Sequence changes in a minibinder against a Pleosporales protein

The target was the tautomerase cis-CaaD-like domain-containing protein from Pleosporales.

Target sequence: MARVDEIKVIEKLKKLILDQVQALYGPKYASACTFSVITSRFHSGGTLNEIEYNAQAIVYIHPGSHAEWKLLVEGDTGSSTQQAVELLYRKVQGQVDQVTNKMGEGWIYNGVKVRNPDA

Starting binder: SNKILKLSQEEIQKMSSEELVKELKQLAKEYKSANIYGLIYFLILLIEDDMISPEKKKKHKKNLEKFADFILQADPSNAEVIKFLRRVLKRI

Backbone model:
Amino acid sequence: MARVDEIKVIEKLKKLILDQVQALYGPKYASACTFSVITSRFHSGGTLNEIEYNAQAIVYIHPGSHAEWKLLVEGDTGSSTQQAVELLYRKVQGQVDQVTNKMGEGWIYNGVKVRNPDA
Amino acid sequence: SNKILKLSQEEIQKMSSEELVKELKQLAKEYKSANIYGLIYFLILLIEDDMISPEKKKKHKKNLEKFADFILQADPSNAEVIKFLRRVLKRI
């Protein structure tokens, strides 16, 4: 597989993650706040000289500034940038599943109650 | 009120996904309700995310239909927007 194809997959996954994050967290933050996917790499140490990757969904709290941000979701550690972004996507998708289940029961995410079932 | 709320089922089916999502985002700006916002943005997610399995989309659609019912029961003044969003759900 060409390196260009890997980059396109990562960018698609990031877009899908941000769509999910907008649905999950959009009501909590002002519309001027920016959601972002951040990837990082680090050395795990040891004799294998391994490089590990992580992906996070964050929100920048001040429009036009990256000085202050908040972690929303942290994915599991992966062995490549693509895998780390895939793991983040799956974790956020799990939160989507949980929120839509609660919506079907008459609740919304963030603990905000819509109504009690049957009064 | 909004022209998009008066679109028929056929008109909604003919819209491109890009057009529909754009209109849904604009509609979300007009409501101060987290519940209406959530219903709209989860609909957008189902329209745009082609990595959600058809089985899972069906389950999400069913949950969103129930959520729409709950919103309407809690505040009947939402009837027009909820009727529209139900038509969008049928497209999915």

Every structure and effect described here was computed, and none was measured.

1. The first variant changed the binder from F to W at position 42, D to Y at 50 and F to M at 67. In the starting baseline, F42 sat against target A23, V96, V99, T100 and M103, D50 paired with target K12, and F67 touched target M103, I108 and V114. The predicted effect was strongly negative. W42 added target L24 and Y109, Y50 replaced the salt bridge with packing, and M67 met target M103 and Y109. Crowding by tryptophan or the missing charge may have been responsible.

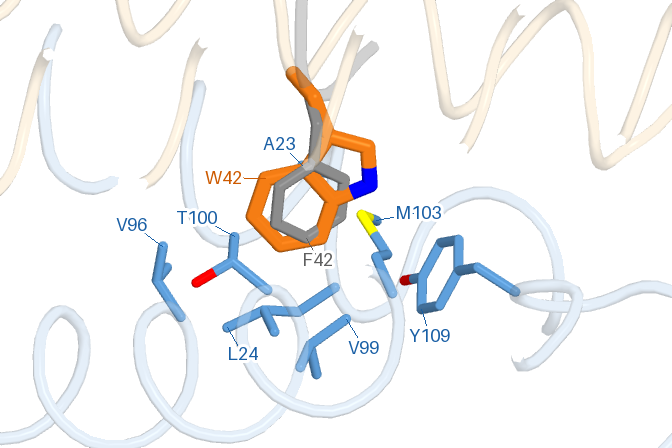
F to W at position 42 near target A23, V96 and M103, with the old side chain gray, the new one orange and target residues blue. These views use one predicted model apiece and draw its polar contacts as dashes; the text counts only contacts that most of the models share.

2. Next came K to W at position 56 and F to L at 70. K56 had formed a salt bridge with target D97, and F70 had rested on target E105, G106 and R115. The predicted effect was large and negative. The binder could not be placed reliably, leaving no contacts to explain why.

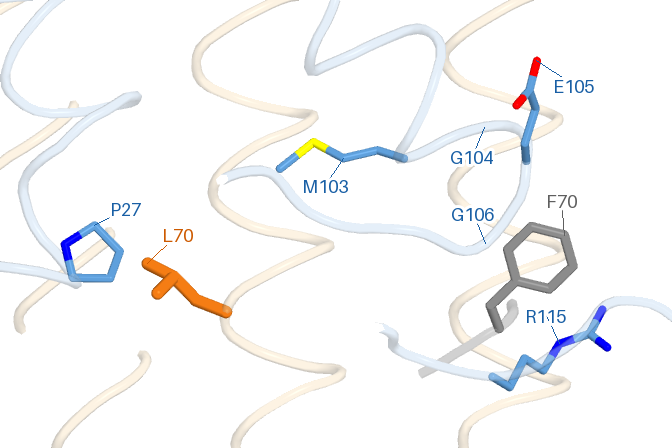
F to L at position 70, overlaid on the baseline pose near target E105, G106 and R115.

3. This variant combined L to I at position 45, which had touched target D19, Q20 and V96, with F to M at 67, beside target M103. Its predicted effect was neutral, so the baseline stayed. I45 retained only target Q20, and M67 only target M103. Both positions appeared tolerant, although a new salt bridge from binder K25 to target D19 may have compensated.

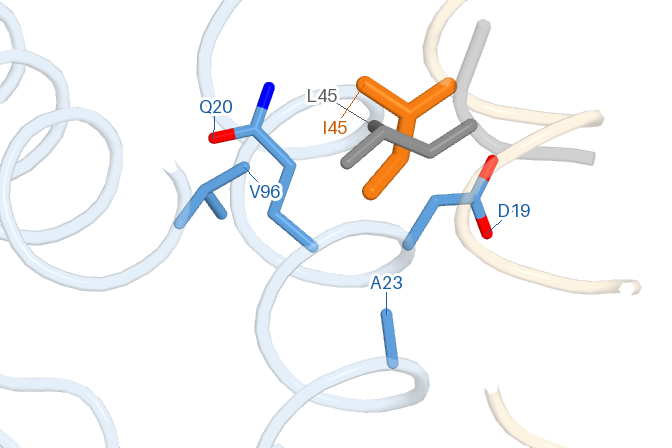
L to I at position 45, with target D19, Q20, A23 and V96.

4. The changes were L to V at position 45, I to L at 52 and F to Q at 67. L45 and F67 began with the contacts above, while loop residue I52 only grazed target Y89 and Q93. The prediction was essentially unchanged. V45 kept target D19 and Q20, L52 settled against target Q93, and Q67 hydrogen-bonded to the backbone of target W107. Position 67 apparently did not need a ring.

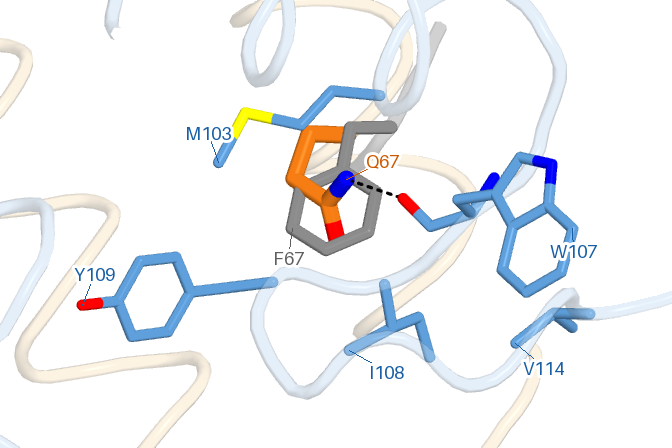
F to Q at position 67, with target M103, W107 and I108.

5. Two changes fell in one binder helix: A to Y at position 34 and Y to W at 37. Both old residues touched target P27, and Y37 also hydrogen-bonded to target Q22. The predicted effect was neutral. Y34 bonded to the backbone of target P27 and both rings reached target Y109, but the wider coverage brought no evident benefit.

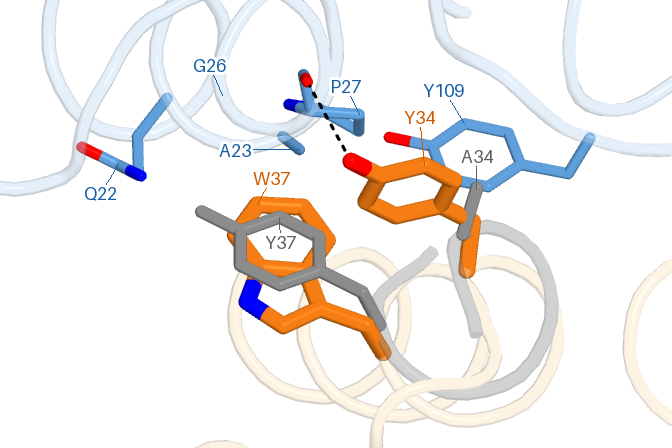
Y to W at position 37 and A to Y at 34, with target Q22, P27 and Y109.

6. This variant carried N to E at position 35, H to Y at 60 and F to A at 67. N35 had skimmed target I108 and V114, which F67 also touched, and H60 had hydrogen-bonded to target D97 and T100. Together the changes had a neutral predicted effect. E35 met target I108, Y60 bonded to target Q93 and D97, and A67 still reached target M103. Tyrosine's hydroxyl plausibly filled histidine's polar role.

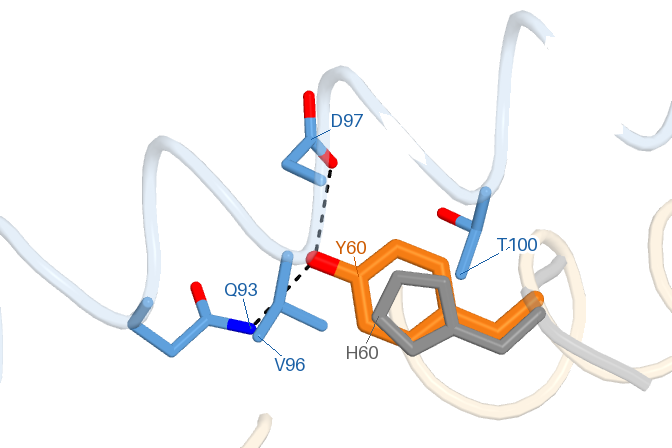
H to Y at position 60, with target Q93, D97 and T100.

7. Y to W at position 37 was paired with L to E at 64. Y37 had contacted target Q22, G26 and P27, while L64 lay at the edge of target M103. A strongly negative predicted effect followed, with no dependable bound arrangement. Since W37 was tolerated in variant 5, the likelier cause was a charge at 64 in nonpolar surroundings.

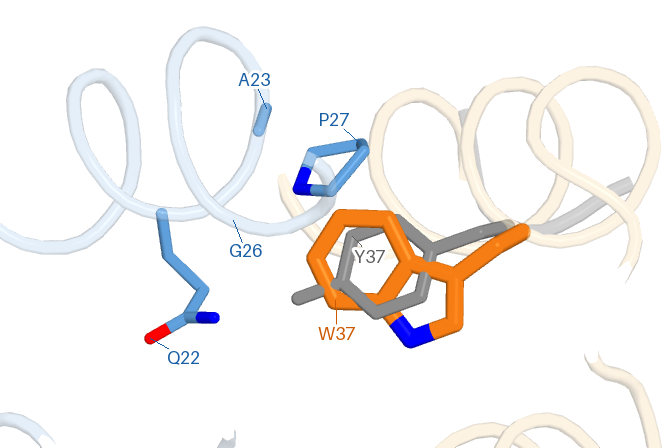
Y to W at position 37, overlaid on the baseline pose near target Q22, G26 and P27.

8. The changes were K to Y at position 25, Y to G at 37 and A to E at 74. Only Y37 had held steady contacts, with target Q22, G26 and P27. The predicted effect was positive, and this variant replaced the starting design as the baseline. The new residues made only glancing contacts, but binder Y41 spread onto target G26 and P27. Removing one ring may have made room for its neighbor, though no change was tested alone.

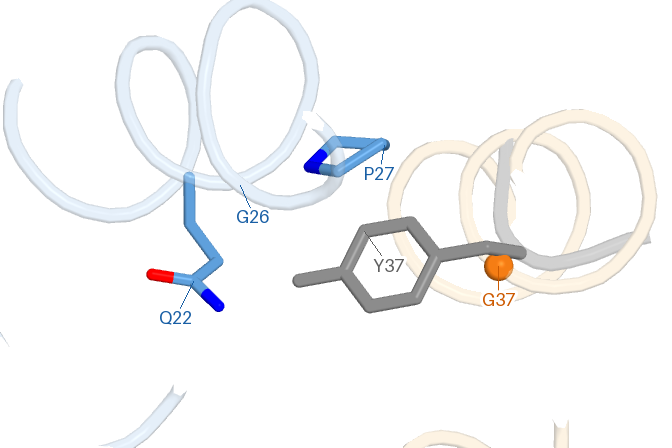
Y to G at position 37, with target Q22, G26 and P27.

9. The new baseline received Y to A at position 25, N to F at 35 and D to L at 49. Y25 had brushed target D19 and Q22, N35 had bonded to the backbone of target Y109, and loop residue D49 had bonded to target Y89. The predicted effect was sharply negative. A25 lost contact, F35 hardly reached Y109, and L49 touched only target L16. Losing hydrogen bonds that nonpolar side chains cannot supply probably contributed.

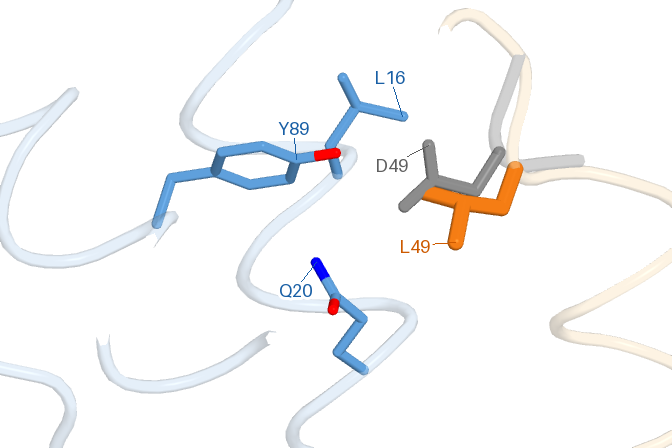
D to L at position 49, with target L16, Q20 and Y89.

10. M to L at position 51 came with F to Y at 67. M51 had nestled against target L13, L16 and Y89, and F67 against target M103, I108 and Y109. The net predicted effect was neutral. L51 lost L13, while Y67 traded I108 for a hydrogen bond to the Y109 backbone, so gains and losses may have balanced.

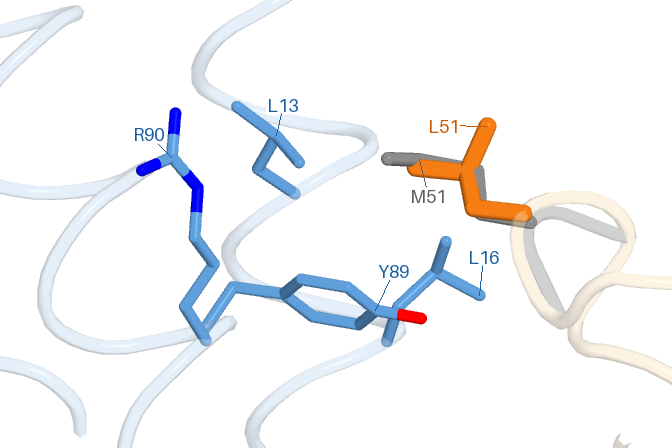
M to L at position 51, with target L13, L16 and Y89.

11. This variant had F to I at position 42 and D to S at 49. F42 had spanned the target helices from A23 to M103, and D49 had engaged target L16 and Y89. The predicted effect was negative. I42 kept only target T100 and M103, S49 lost the Y89 bond, and nearby salt bridges to target K12 and K15 disappeared. Both replacements were probably too short.

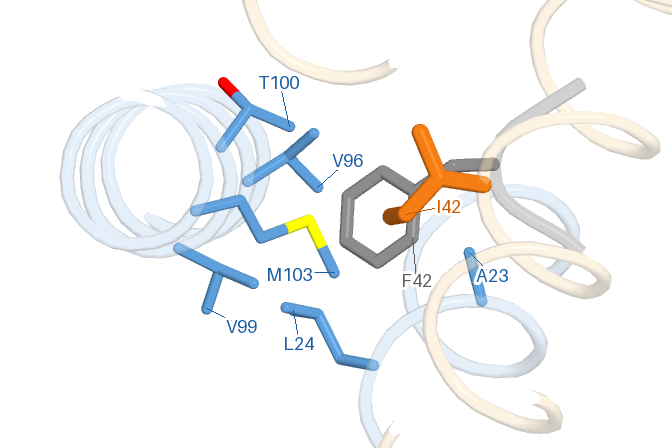
F to I at position 42, with target A23, V96, T100 and M103.

12. The changes were F to M at position 42, I to W at 52 and F to L at 67. Both phenylalanines had leaned on target M103, and I52 had lightly touched target Y89 and Q93. The predicted effect proved strongly negative. M42 kept all its predecessor's partners, W52 pressed on target Q93 and V96, and L67 retained only M103. These contacts did not explain so large a loss.

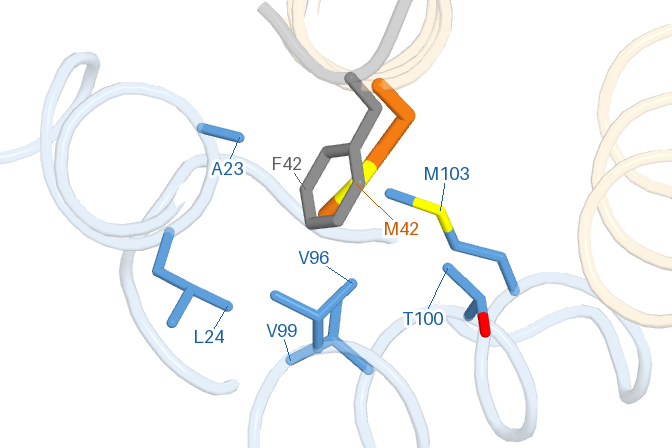
F to M at position 42, with target A23, V96, V99 and M103.

13. A to T at position 34 accompanied H to L at 60. A34 had sat loosely near target P27, Y109 and G111, and H60 had bonded to target D97 and T100. This had a negative predicted effect. T34 stayed marginal, L60 merely rested on T100, and binder Y41 left target G26 and P27. The lost hydrogen bonds were a plausible cause, consistent with the tolerance of tyrosine at 60.

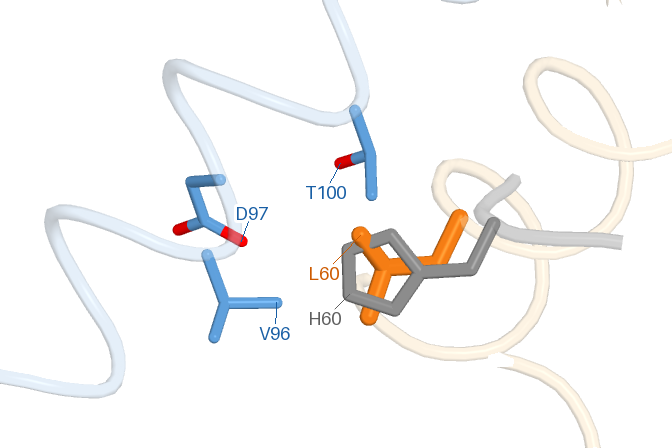
H to L at position 60, with target V96, D97 and T100.

14. Y to N at position 41 was combined with H to D at 60. Y41 had covered target Q22, A23, G26 and P27, while H60 had bridged target D97 and T100. The predicted effect was negative. N41 reached only A23, and D60 kept the T100 bond but put its charge beside D97. Reduced packing and repulsion could both have mattered.

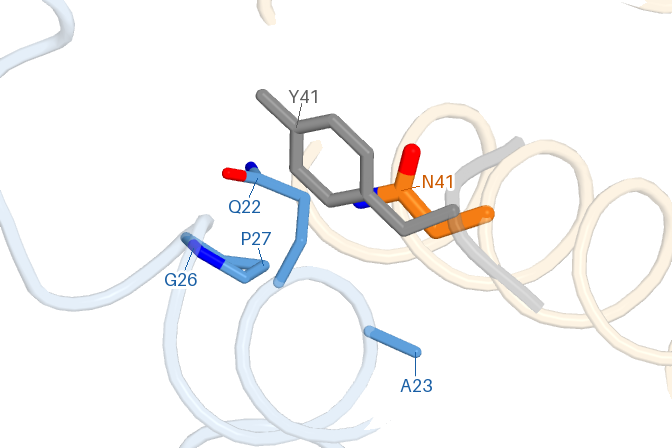
Y to N at position 41, with target Q22, A23, G26 and P27.

15. This variant carried F to L at position 67 and F to K at 70. F67 had touched target M103, I108 and Y109, and F70 target E105, G106 and I108. The predicted effect was positive, and both changes entered the baseline. L67 kept M103 and I108, while K70 ran along target G106, I108 and P117 and formed a salt bridge with D118. Lysine's long chain and charged tip seemed to suit this target loop, though its contribution was not isolated.

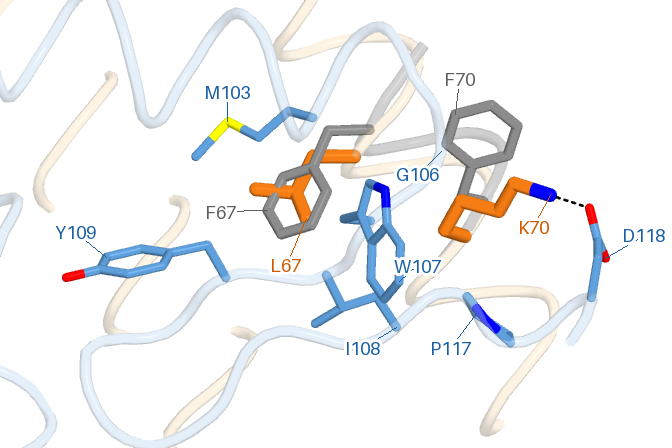
F to K at position 70 and F to L at 67, with target M103, I108, P117 and D118.

16. The changes were A to W at position 34, which had touched target N110, and L to H at 45, which had touched target D19, Q20 and V96. The predicted effect was heavily negative. W34 added target P27 and Y109, H45 kept only Q20, and binder Y41 lost target G26 and P27. Tryptophan may have displaced Y41, or polar histidine may have fitted poorly where aliphatic residues had served.

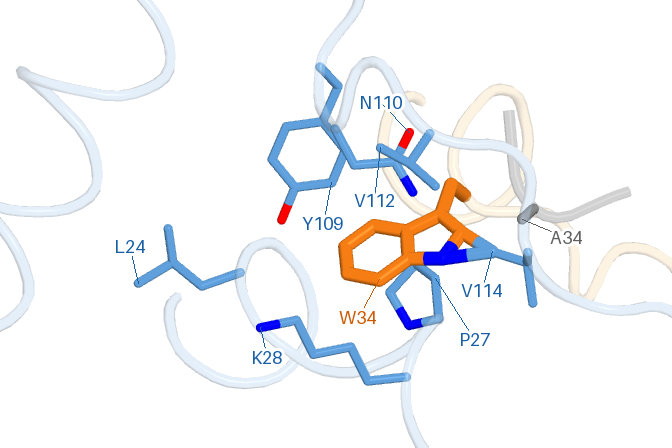
A to W at position 34, with target P27, Y109 and N110.

Variant 15 was the best predicted design, differing from the start by Y25, G37, L67, K70 and E74.

Final binder: SNKILKLSQEEIQKMSSEELVKELYQLAKEYKSANIGGLIYFLILLIEDDMISPEKKKKHKKNLEKLADKILQEDPSNAEVIKFLRRVLKRI

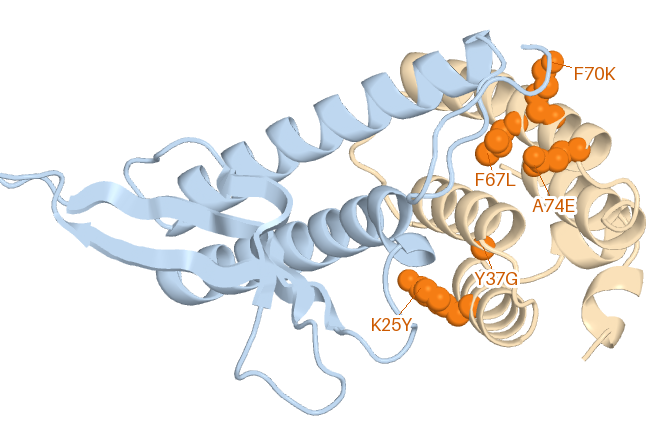
The final complex, with the target pale blue, the binder pale orange and the changed side chains as orange spheres.

Against the target's helices, the predictions favored binder Y41 over target Q22 to P27, F42 between target A23 and M103, and an aliphatic residue at 45. Around this center they favored D49 bonding to target Y89, acidic residues at 48 and 50 facing target K15 and K12, methionine or leucine at 51 against target L16, and histidine or tyrosine at 60 bonding to target D97. Along the target's C-terminal loop, position 67 was permissive, and the best design paired K70 with target D118 and E74 with target R115. Glycine at 37 appeared to leave useful room for Y41.

The predictions disfavored variants that replaced binder F42, shrank Y41, removed the acids at 49 or 50, or introduced histidine at 45, leucine or aspartate at 60, or glutamate at 64. No variant that added tryptophan improved on its baseline. Because every variant combined changes, each of these preferences remained an inference.